Student: How does a small binder grip a helical surface where greasy side chains, which favor burial, lie among charged ones that need water or a partner? Our target is an RNA polymerase sigma factor 70 region 4 type 2 domain-containing protein from a Marinimicrobia bacterium.

Target sequence: MAQYVHLDQVPDTGYVETSREKEWRKEEVWAAVGRLPTKQRLVVMMRISQALPFKDIGNILDITEGSAKVNYHHGIKRVKLLLGNNQ

Starting minibinder, our initial template: DDDALDAKTIFNVLNGGASDPEVSILIEELFNPLRKLRAIAKSKKNSKASKKKKKKLLSRVSKLFDEIIRAMSQ

Predicted complex (target, then binder):
């Protein structure tokens, strides 16, 4: 049986990253949405979680349907940017 | 088409909540005012009482987001 000195290399890894990476991504998505400018955040949440048409979202926020669409697209783009930086 | 891909990912995460039970509870509390805002929008009511309730619900949503972000920072 050969003796190997690789045992010292294992303790410094601390690899429990798989579960944390998935949990971190869920929390990162929520954090990204929560850090959007207030109007973008509200439009994204109402669209995705409540399936509201942009016209109805506009009525709630007292903005036009077009402005609601723009806020949604900007919000989604910013969420993508924030999440992509984690890689 | 870009919206469909990213919206589905965000939708799945939002419906799954968070692994932290404290954060998950706050997320569930967030959905209550969002559902009430949906009901107001679907009713098409524009009364003074409806506008006041809408403002209160929007403020509550914003406060809950701040709490969720703060809880995730711990």
């Amino acid at each position: 049986m050969a003796q190997y000195v690789h045992l010292d290399q294992v303790p410094d890894t601390g690899y429990v990253e798989t579960s944390r990476e998935k949990e971190w991504r869920k929390e990162e998505v929520w954090a990204a949405v929560g850090r959007l400018p207030t109007k973008q955040r509200l439009v994204v949440m109402m669209r995705i979680s409540q399936a509201l048409p942009f016209k109805d979202i506009g009525n709630i926020l007292d903005i036009t349907e077009g402005s609601a669409k723009v806020n949604y697209h900007h919000g989604i783009k910013r969420v993508k940017l924030l999440l992509g930086n984690n890689q | 088409d870009d919206d469909a891909l990213d919206a589905k990912t965000i939708f799945n995460v939002l419906n799954g909540g968070a692994s932290d039970p404290e954060v998950s509870i706050l997320i569930e509390e967030l959905f209550n005012p969002l559902r009430k805002l949906r009901a107001i929008a679907k009713s098409k009511k524009n009364s003074k009482a409806s506008k006041k309730k809408k403002k209160k619900l929007l403020s509550r949503v914003s406060k809950l987001f701040d709490e969720i972000i703060r809880a995730m920072s711990q």

Tutor: Its three helices lay nonpolar side chains against the target's Trp30, Leu42, Met45, Ile48 and Ile60. Every structure and binding verdict here comes from computation, with nothing measured.

Student: Is predicted binding impaired by glutamate in place of the binder's Asp3?

Tutor: No, predicted binding is preserved. This loop aspartate has no lasting contact, and the longer glutamate only grazes the target's His73, Ile76 and Lys80. The template stays.

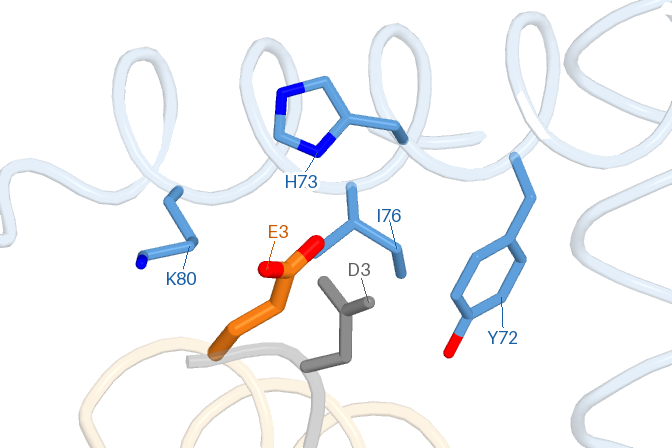
Glutamate (orange) in place of Asp3 (gray), with the target's Tyr72, His73, Ile76 and Lys80 (blue). Each close-up shows one of several predicted models, with close polar atoms joined by dashes; the discussion ignores those that don't recur across predictions.

Student: Does tryptophan in place of Phe65 cost us anything?

Tutor: Yes, predicted binding drops. Phe65, on helix 3, lies against the target's Trp30, Val33, Gly34, Arg41 and Met45. Tryptophan keeps these partners and hydrogen-bonds to Trp30's backbone, but the binder's Leu58 and Ile69 lose contacts. Perhaps the larger ring disturbs the helix's seating.

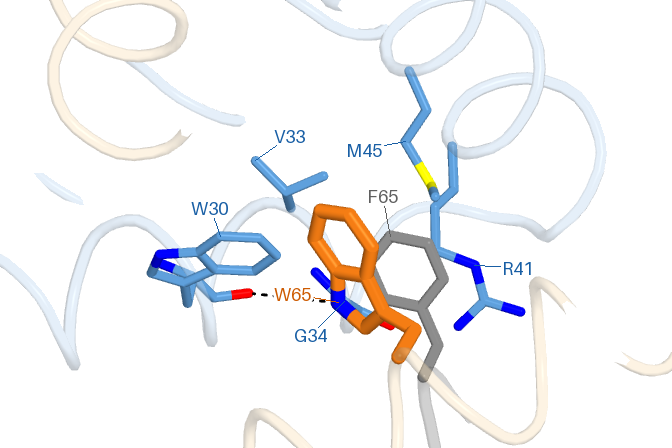
Tryptophan in place of Phe65, amid the target's Trp30, Val33, Gly34, Arg41 and Met45.

Student: Say whether valine in place of Ile68 hurts or helps.

Tutor: It helps predicted binding, and becomes the template. Both side chains rest on the target's Trp30 from helix 3, while the binder's Ile69 loses contact with target Gly34. The smaller valine may fit more comfortably, though the contacts don't explain the gain.

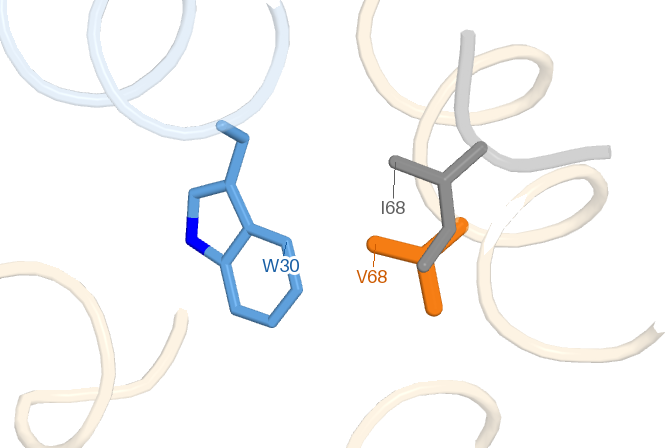
Valine in place of Ile68, beside the target's Trp30.

Student: Might a variant be expected to bind more poorly with alanine in place of Gly17, methionine in place of Leu34, glutamine in place of Lys51 and histidine in place of Phe65?

Tutor: Yes, poorer binding is expected. Alanine keeps a backbone hydrogen bond to the target's Lys26, methionine adds contact with its Met46, and position 51 remains unengaged. Histidine retains phenylalanine's partners, but a polar ring may suit that largely greasy site less well. No single replacement can be blamed.

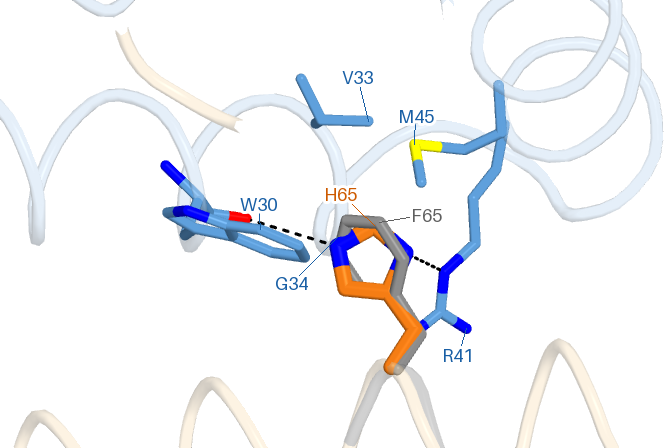
Histidine in place of Phe65, with the target's Trp30, Val33, Gly34, Arg41 and Met45.

Student: Is predicted affinity gained with lysine in place of Asp6, tyrosine in place of Phe11, glutamine in place of Leu58 and methionine in place of Phe65?

Tutor: No, predicted affinity is about unchanged, so the template stays. The binder settles differently: lysine meets the target's Trp24, tyrosine stays on its Ile48, and glutamine trades greasy contacts for hydrogen bonds to its Asp62 and Ile60 backbone. Methionine moves onto target Leu42, Met45 and Met46. Gains and losses may cancel.

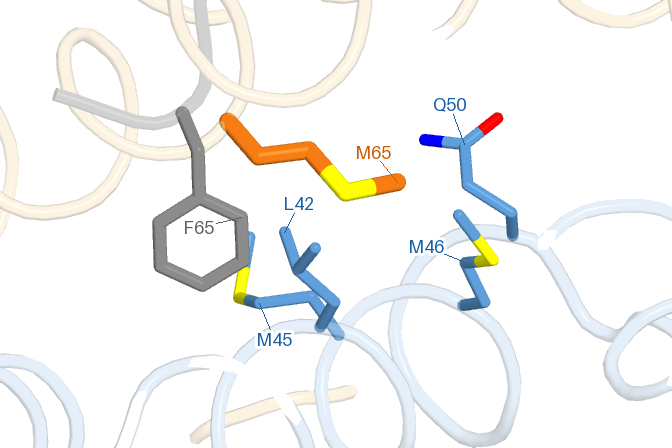
Methionine in place of Phe65, with the old binder overlaid on the new pose, near the target's Leu42, Met45, Met46 and Gln50.

Student: Is modelled binding impaired by glycine in place of Ala7, isoleucine in place of Val13, glutamine in place of Arg35 and glutamate in place of Lys54?

Tutor: Not at all; predicted binding is enhanced, and all four enter the template. On helix 1, the longer isoleucine adds the target's Trp24 to valine's partners, Lys26 and Val29. Positions 7 and 35 remain marginal, while glutamate stays against target Ile60 but loses lysine's hydrogen bond to the Asn59 backbone. Extra nonpolar coverage may help, but the credit belongs to the set.

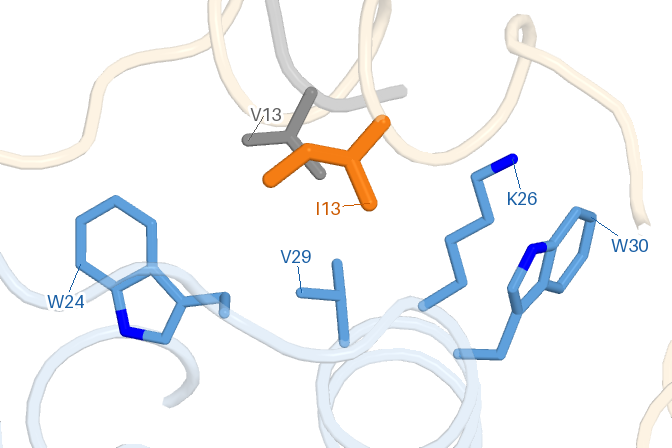
Isoleucine in place of Val13, with the target's Trp24, Lys26, Val29 and Trp30.

Student: Does alanine in place of Val68 cost us anything?

Tutor: Yes, binding is predicted to weaken. Alanine no longer reaches the target's Trp30, and other contacts reshuffle. Since valine also beats isoleucine, this position seems to need just enough bulk to touch that ring.

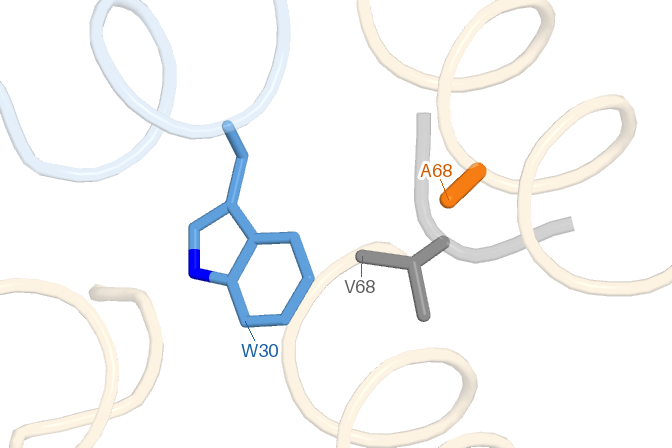
Alanine in place of Val68, near the target's Trp30.

Student: Say whether valine in place of Phe65 hurts or helps.

Tutor: It hurts, by prediction. Of the ring's target partners, valine keeps only Met45, and the binder repositions. A short, branched side chain probably cannot span this site.

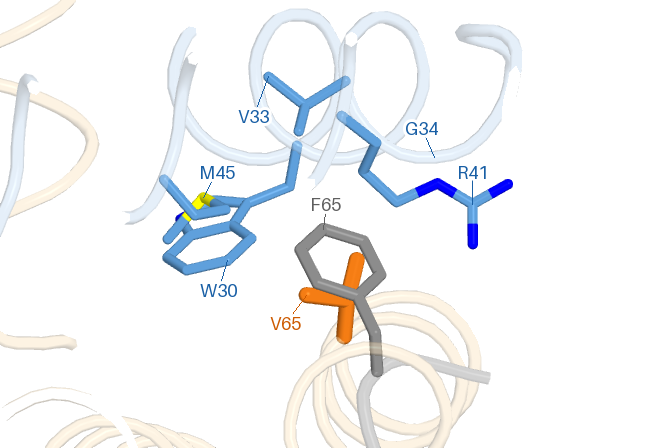
Valine in place of Phe65, with the target's Trp30, Val33, Gly34, Arg41 and Met45.

Student: Might tyrosine in place of Gly7 be expected to weaken binding?

Tutor: No, binding is expected to be similar. Glycine, on helix 1, merely brushes the target, whereas tyrosine lies against its Ile48. There is apparently room for a ring but little reward, so glycine stays.

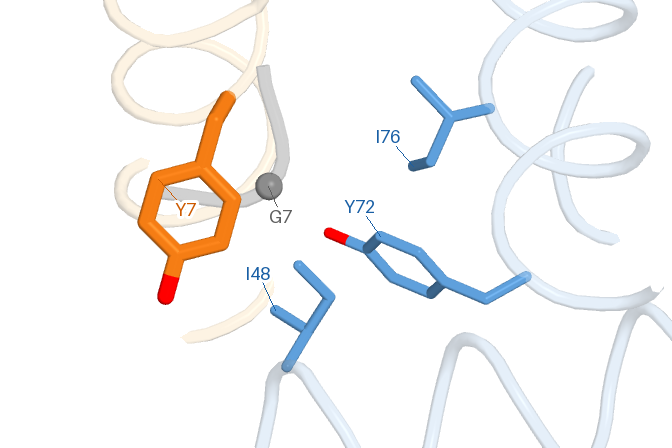
Tyrosine in place of Gly7, near the target's Ile48, Tyr72 and Ile76.

Student: Is tryptophan in place of Ser62 predicted to be a gain-of-affinity replacement?

Tutor: No, it reduces predicted affinity. Serine, on helix 3, hydrogen-bonds through its backbone to the target's Arg41. Tryptophan presses against target Thr38, Arg41 and Leu42, but the bond disappears and the binder shifts, rearranging helix 1's contacts. Crowding is a plausible cause.

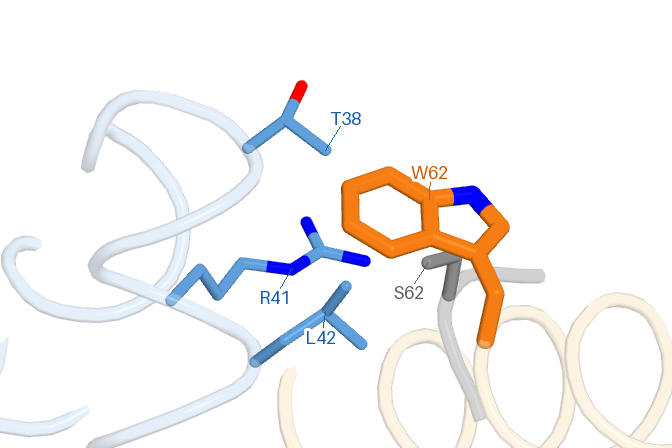
Tryptophan in place of Ser62, with the target's Thr38, Arg41 and Leu42.

Student: Is computed binding impaired by leucine in place of Phe65?

Tutor: Yes, in the prediction it is. Leucine keeps the target's Trp30, Arg41 and Met45 but misses its Val33 and Gly34, and the binder's Ile10, Leu14 and Leu58 lose contacts too. Greasiness alone seems insufficient without the right shape.

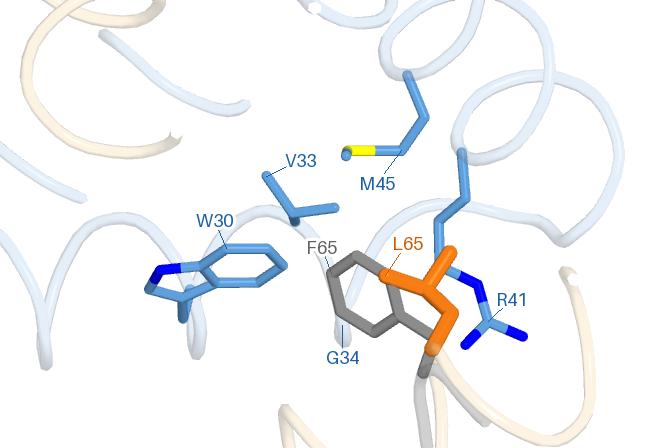
Leucine in place of Phe65, among the target's Trp30, Val33, Gly34, Arg41 and Met45.

Student: Does methionine in place of Leu14 cost us anything?

Tutor: No, it gains predicted binding and joins the template. From helix 1, methionine keeps leucine's contacts with the target's Val29, Trp30 and Met45 and also reaches Val33, while its backbone hydrogen-bonds to Trp30. Its longer, flexible chain probably fills this nonpolar patch better.

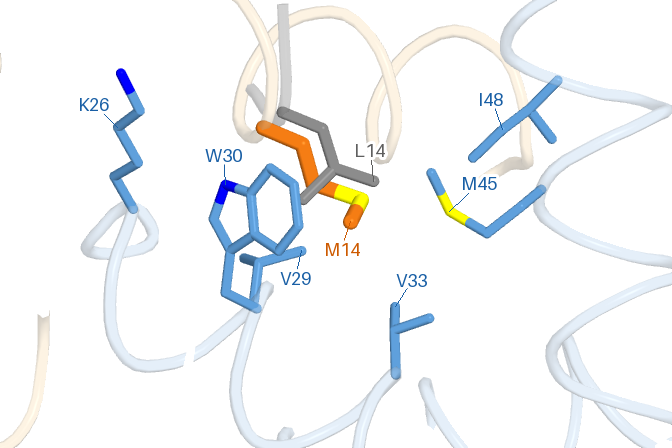
Methionine in place of Leu14, with the target's Lys26, Val29, Trp30, Val33, Met45 and Ile48.

Student: Say whether isoleucine in place of Asp66 hurts or helps.

Tutor: It hurts computed binding. Aspartate, on helix 3, forms a salt bridge with the target's Arg41. Uncharged isoleucine only skims that arginine, and the binder moves, suggesting the charge pair helps hold it in register.

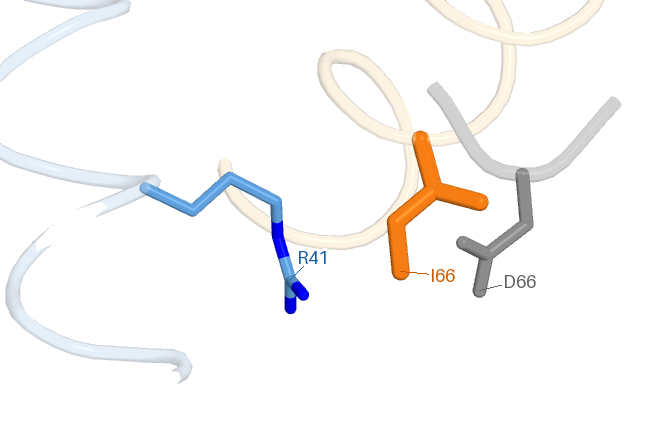
Isoleucine in place of Asp66, near the target's Arg41.

Student: Might the variant with valine in place of Ser62 be predicted to bind more poorly?

Tutor: Yes, poorer binding is expected. Valine touches the target's Leu42, but the backbone bond to its Arg41 vanishes and the binder is displaced, as with tryptophan. Even modest nonpolar bulk seems unwelcome here.

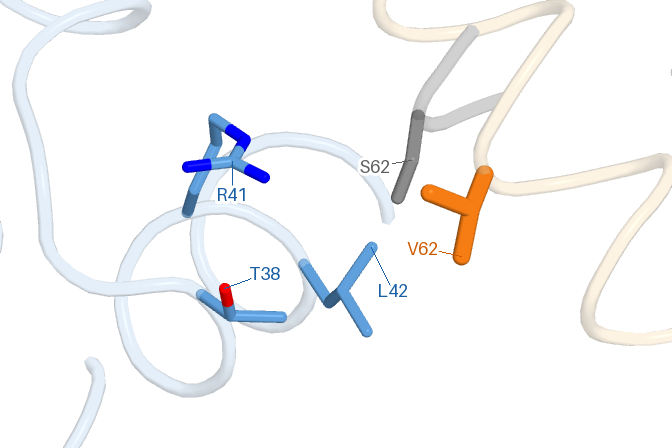
Valine in place of Ser62, with the target's Thr38, Arg41 and Leu42.

Student: Is asparagine in place of Asp2 expected to be a gain-of-affinity replacement?

Tutor: No, predicted affinity is essentially unchanged. Aspartate has no stable partner, while neutral asparagine touches the target's Trp24. A contact from this probably mobile end seems worth little, and the template stays.

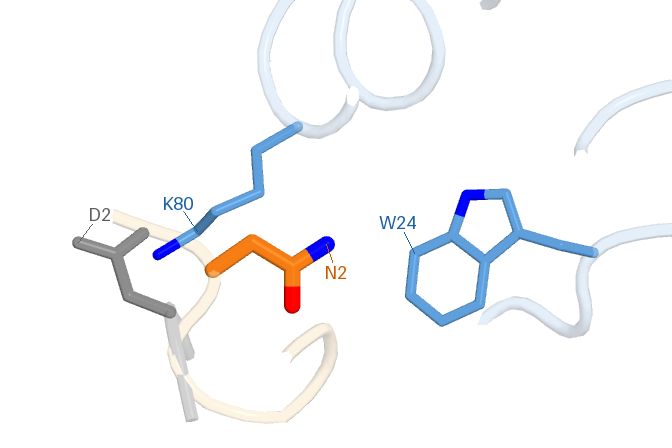
Asparagine in place of Asp2, near the target's Trp24 and Lys80.

Student: Is predicted binding impaired by lysine in place of Arg38, glutamate in place of Ala39, valine in place of Phe65 and glutamine in place of Met72?

Tutor: Yes, modelled binding is impaired. Lysine stays by the target's Leu52 and hydrogen-bonds to its Gln50 backbone, position 39 remains unengaged, and glutamine loses methionine's contact with target Lys26. Valine keeps only target Trp30 and Arg41. It is a likely contributor, being unfavorable alone in an earlier template, but the others may matter too.

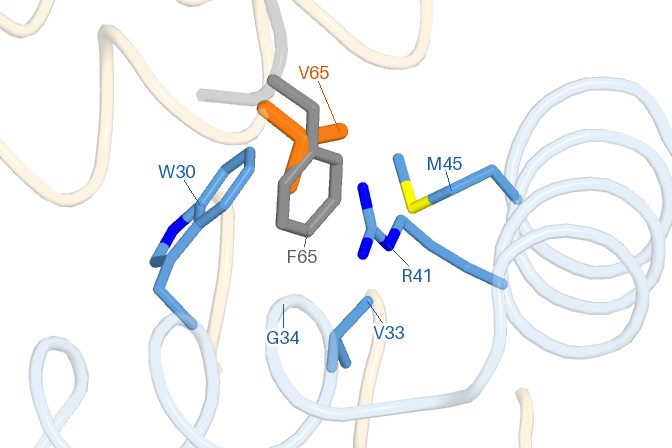
Valine in place of Phe65, with the target's Trp30, Val33, Gly34, Arg41 and Met45.

Student: Do we lose anything with serine in place of Gly16, tyrosine in place of Arg38, glutamate in place of Lys51 and alanine in place of Val61?

Tutor: Yes, predicted binding falls. Serine preserves a backbone bond to the target's Lys26, and tyrosine retains its Gln50 and Leu52. However, the binder's Lys51 now pairs with target Asp62 and hydrogen-bonds to the Asn59 backbone; glutamate loses both and brings like charges together. Alanine also loses valine's contact with target Leu42. Either could contribute, but neither is isolated.

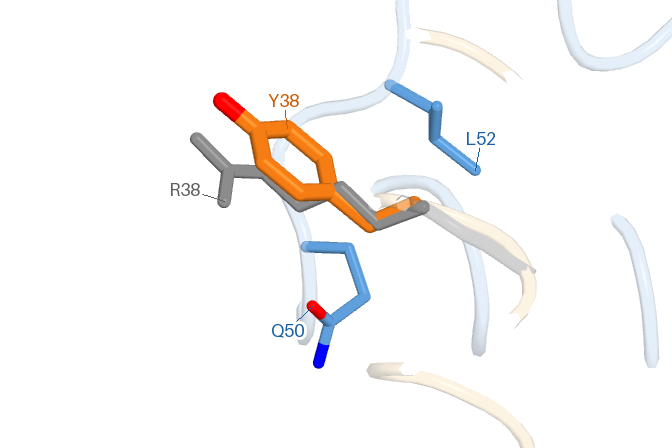
Tyrosine in place of Arg38, beside the target's Gln50 and Leu52.

Student: Say whether alanine in place of Asp66 hurts or helps.

Tutor: It hurts predicted binding. The salt bridge to the target's Arg41 goes, nothing replaces it at that position, and the binder shifts. With small alanine and bulky isoleucine both unfavorable, the missing charge is the likely explanation.

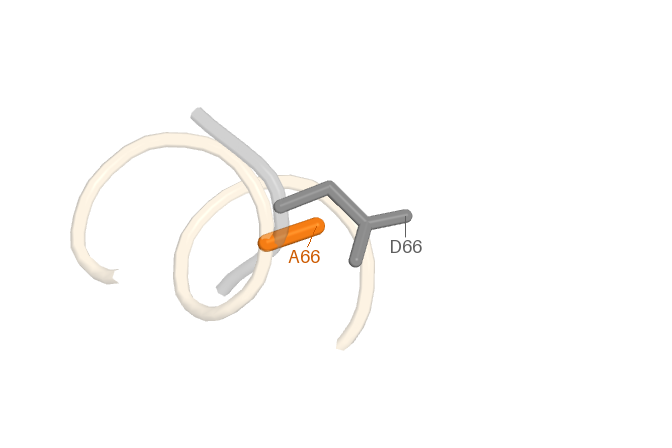
Alanine in place of Asp66, with the old binder overlaid on the new pose and no target residue near enough to draw.

Student: Which design comes out best overall?

Tutor: The template carrying Gly7, Ile13, Met14, Gln35, Glu54 and Val68. It is predicted to bind far better than the starting design, with a confidently modelled interface.

Its sequence: DDDALDGKTIFNIMNGGASDPEVSILIEELFNPLQKLRAIAKSKKNSKASKKKEKKLLSRVSKLFDEVIRAMSQ

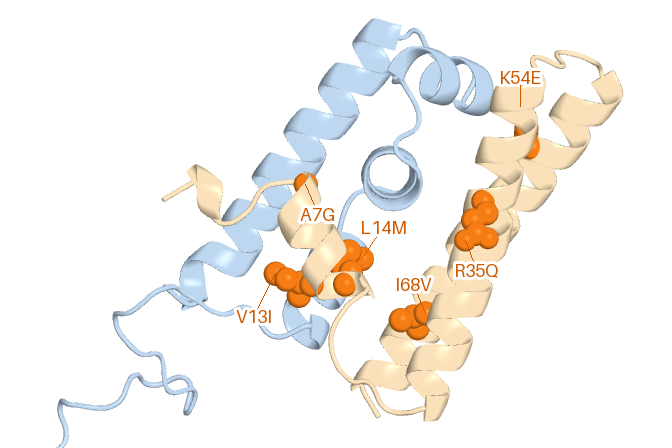
The final complex, with the target pale blue, the binder pale orange and side chains that differ from the start as orange spheres.

Student: What does this target want from a binder?

Tutor: The predictions favor closely fitted nonpolar side chains around the target's Trp30 and Met45: phenylalanine at binder position 65, flexible methionine at 14 and compact valine at 68. The binder's Ile13, Leu34, Leu58 and Val61 extend that greasy face, though none is tested alone.

Beside the target's Arg41, they favor a small serine at binder position 62 and a negative charge at 66. The binder's Lys51 complements target Asp62, on weaker evidence, while binder positions 2, 3 and 7 tolerate the replacements tried.

Avoid nonpolar bulk at 62, removing the charge at 66 and trimming 68 to alanine. At 65, every lone replacement lowers predicted binding, and methionine breaks even only alongside other changes in a different pose. An added contact seems to pay only when the surrounding fit survives.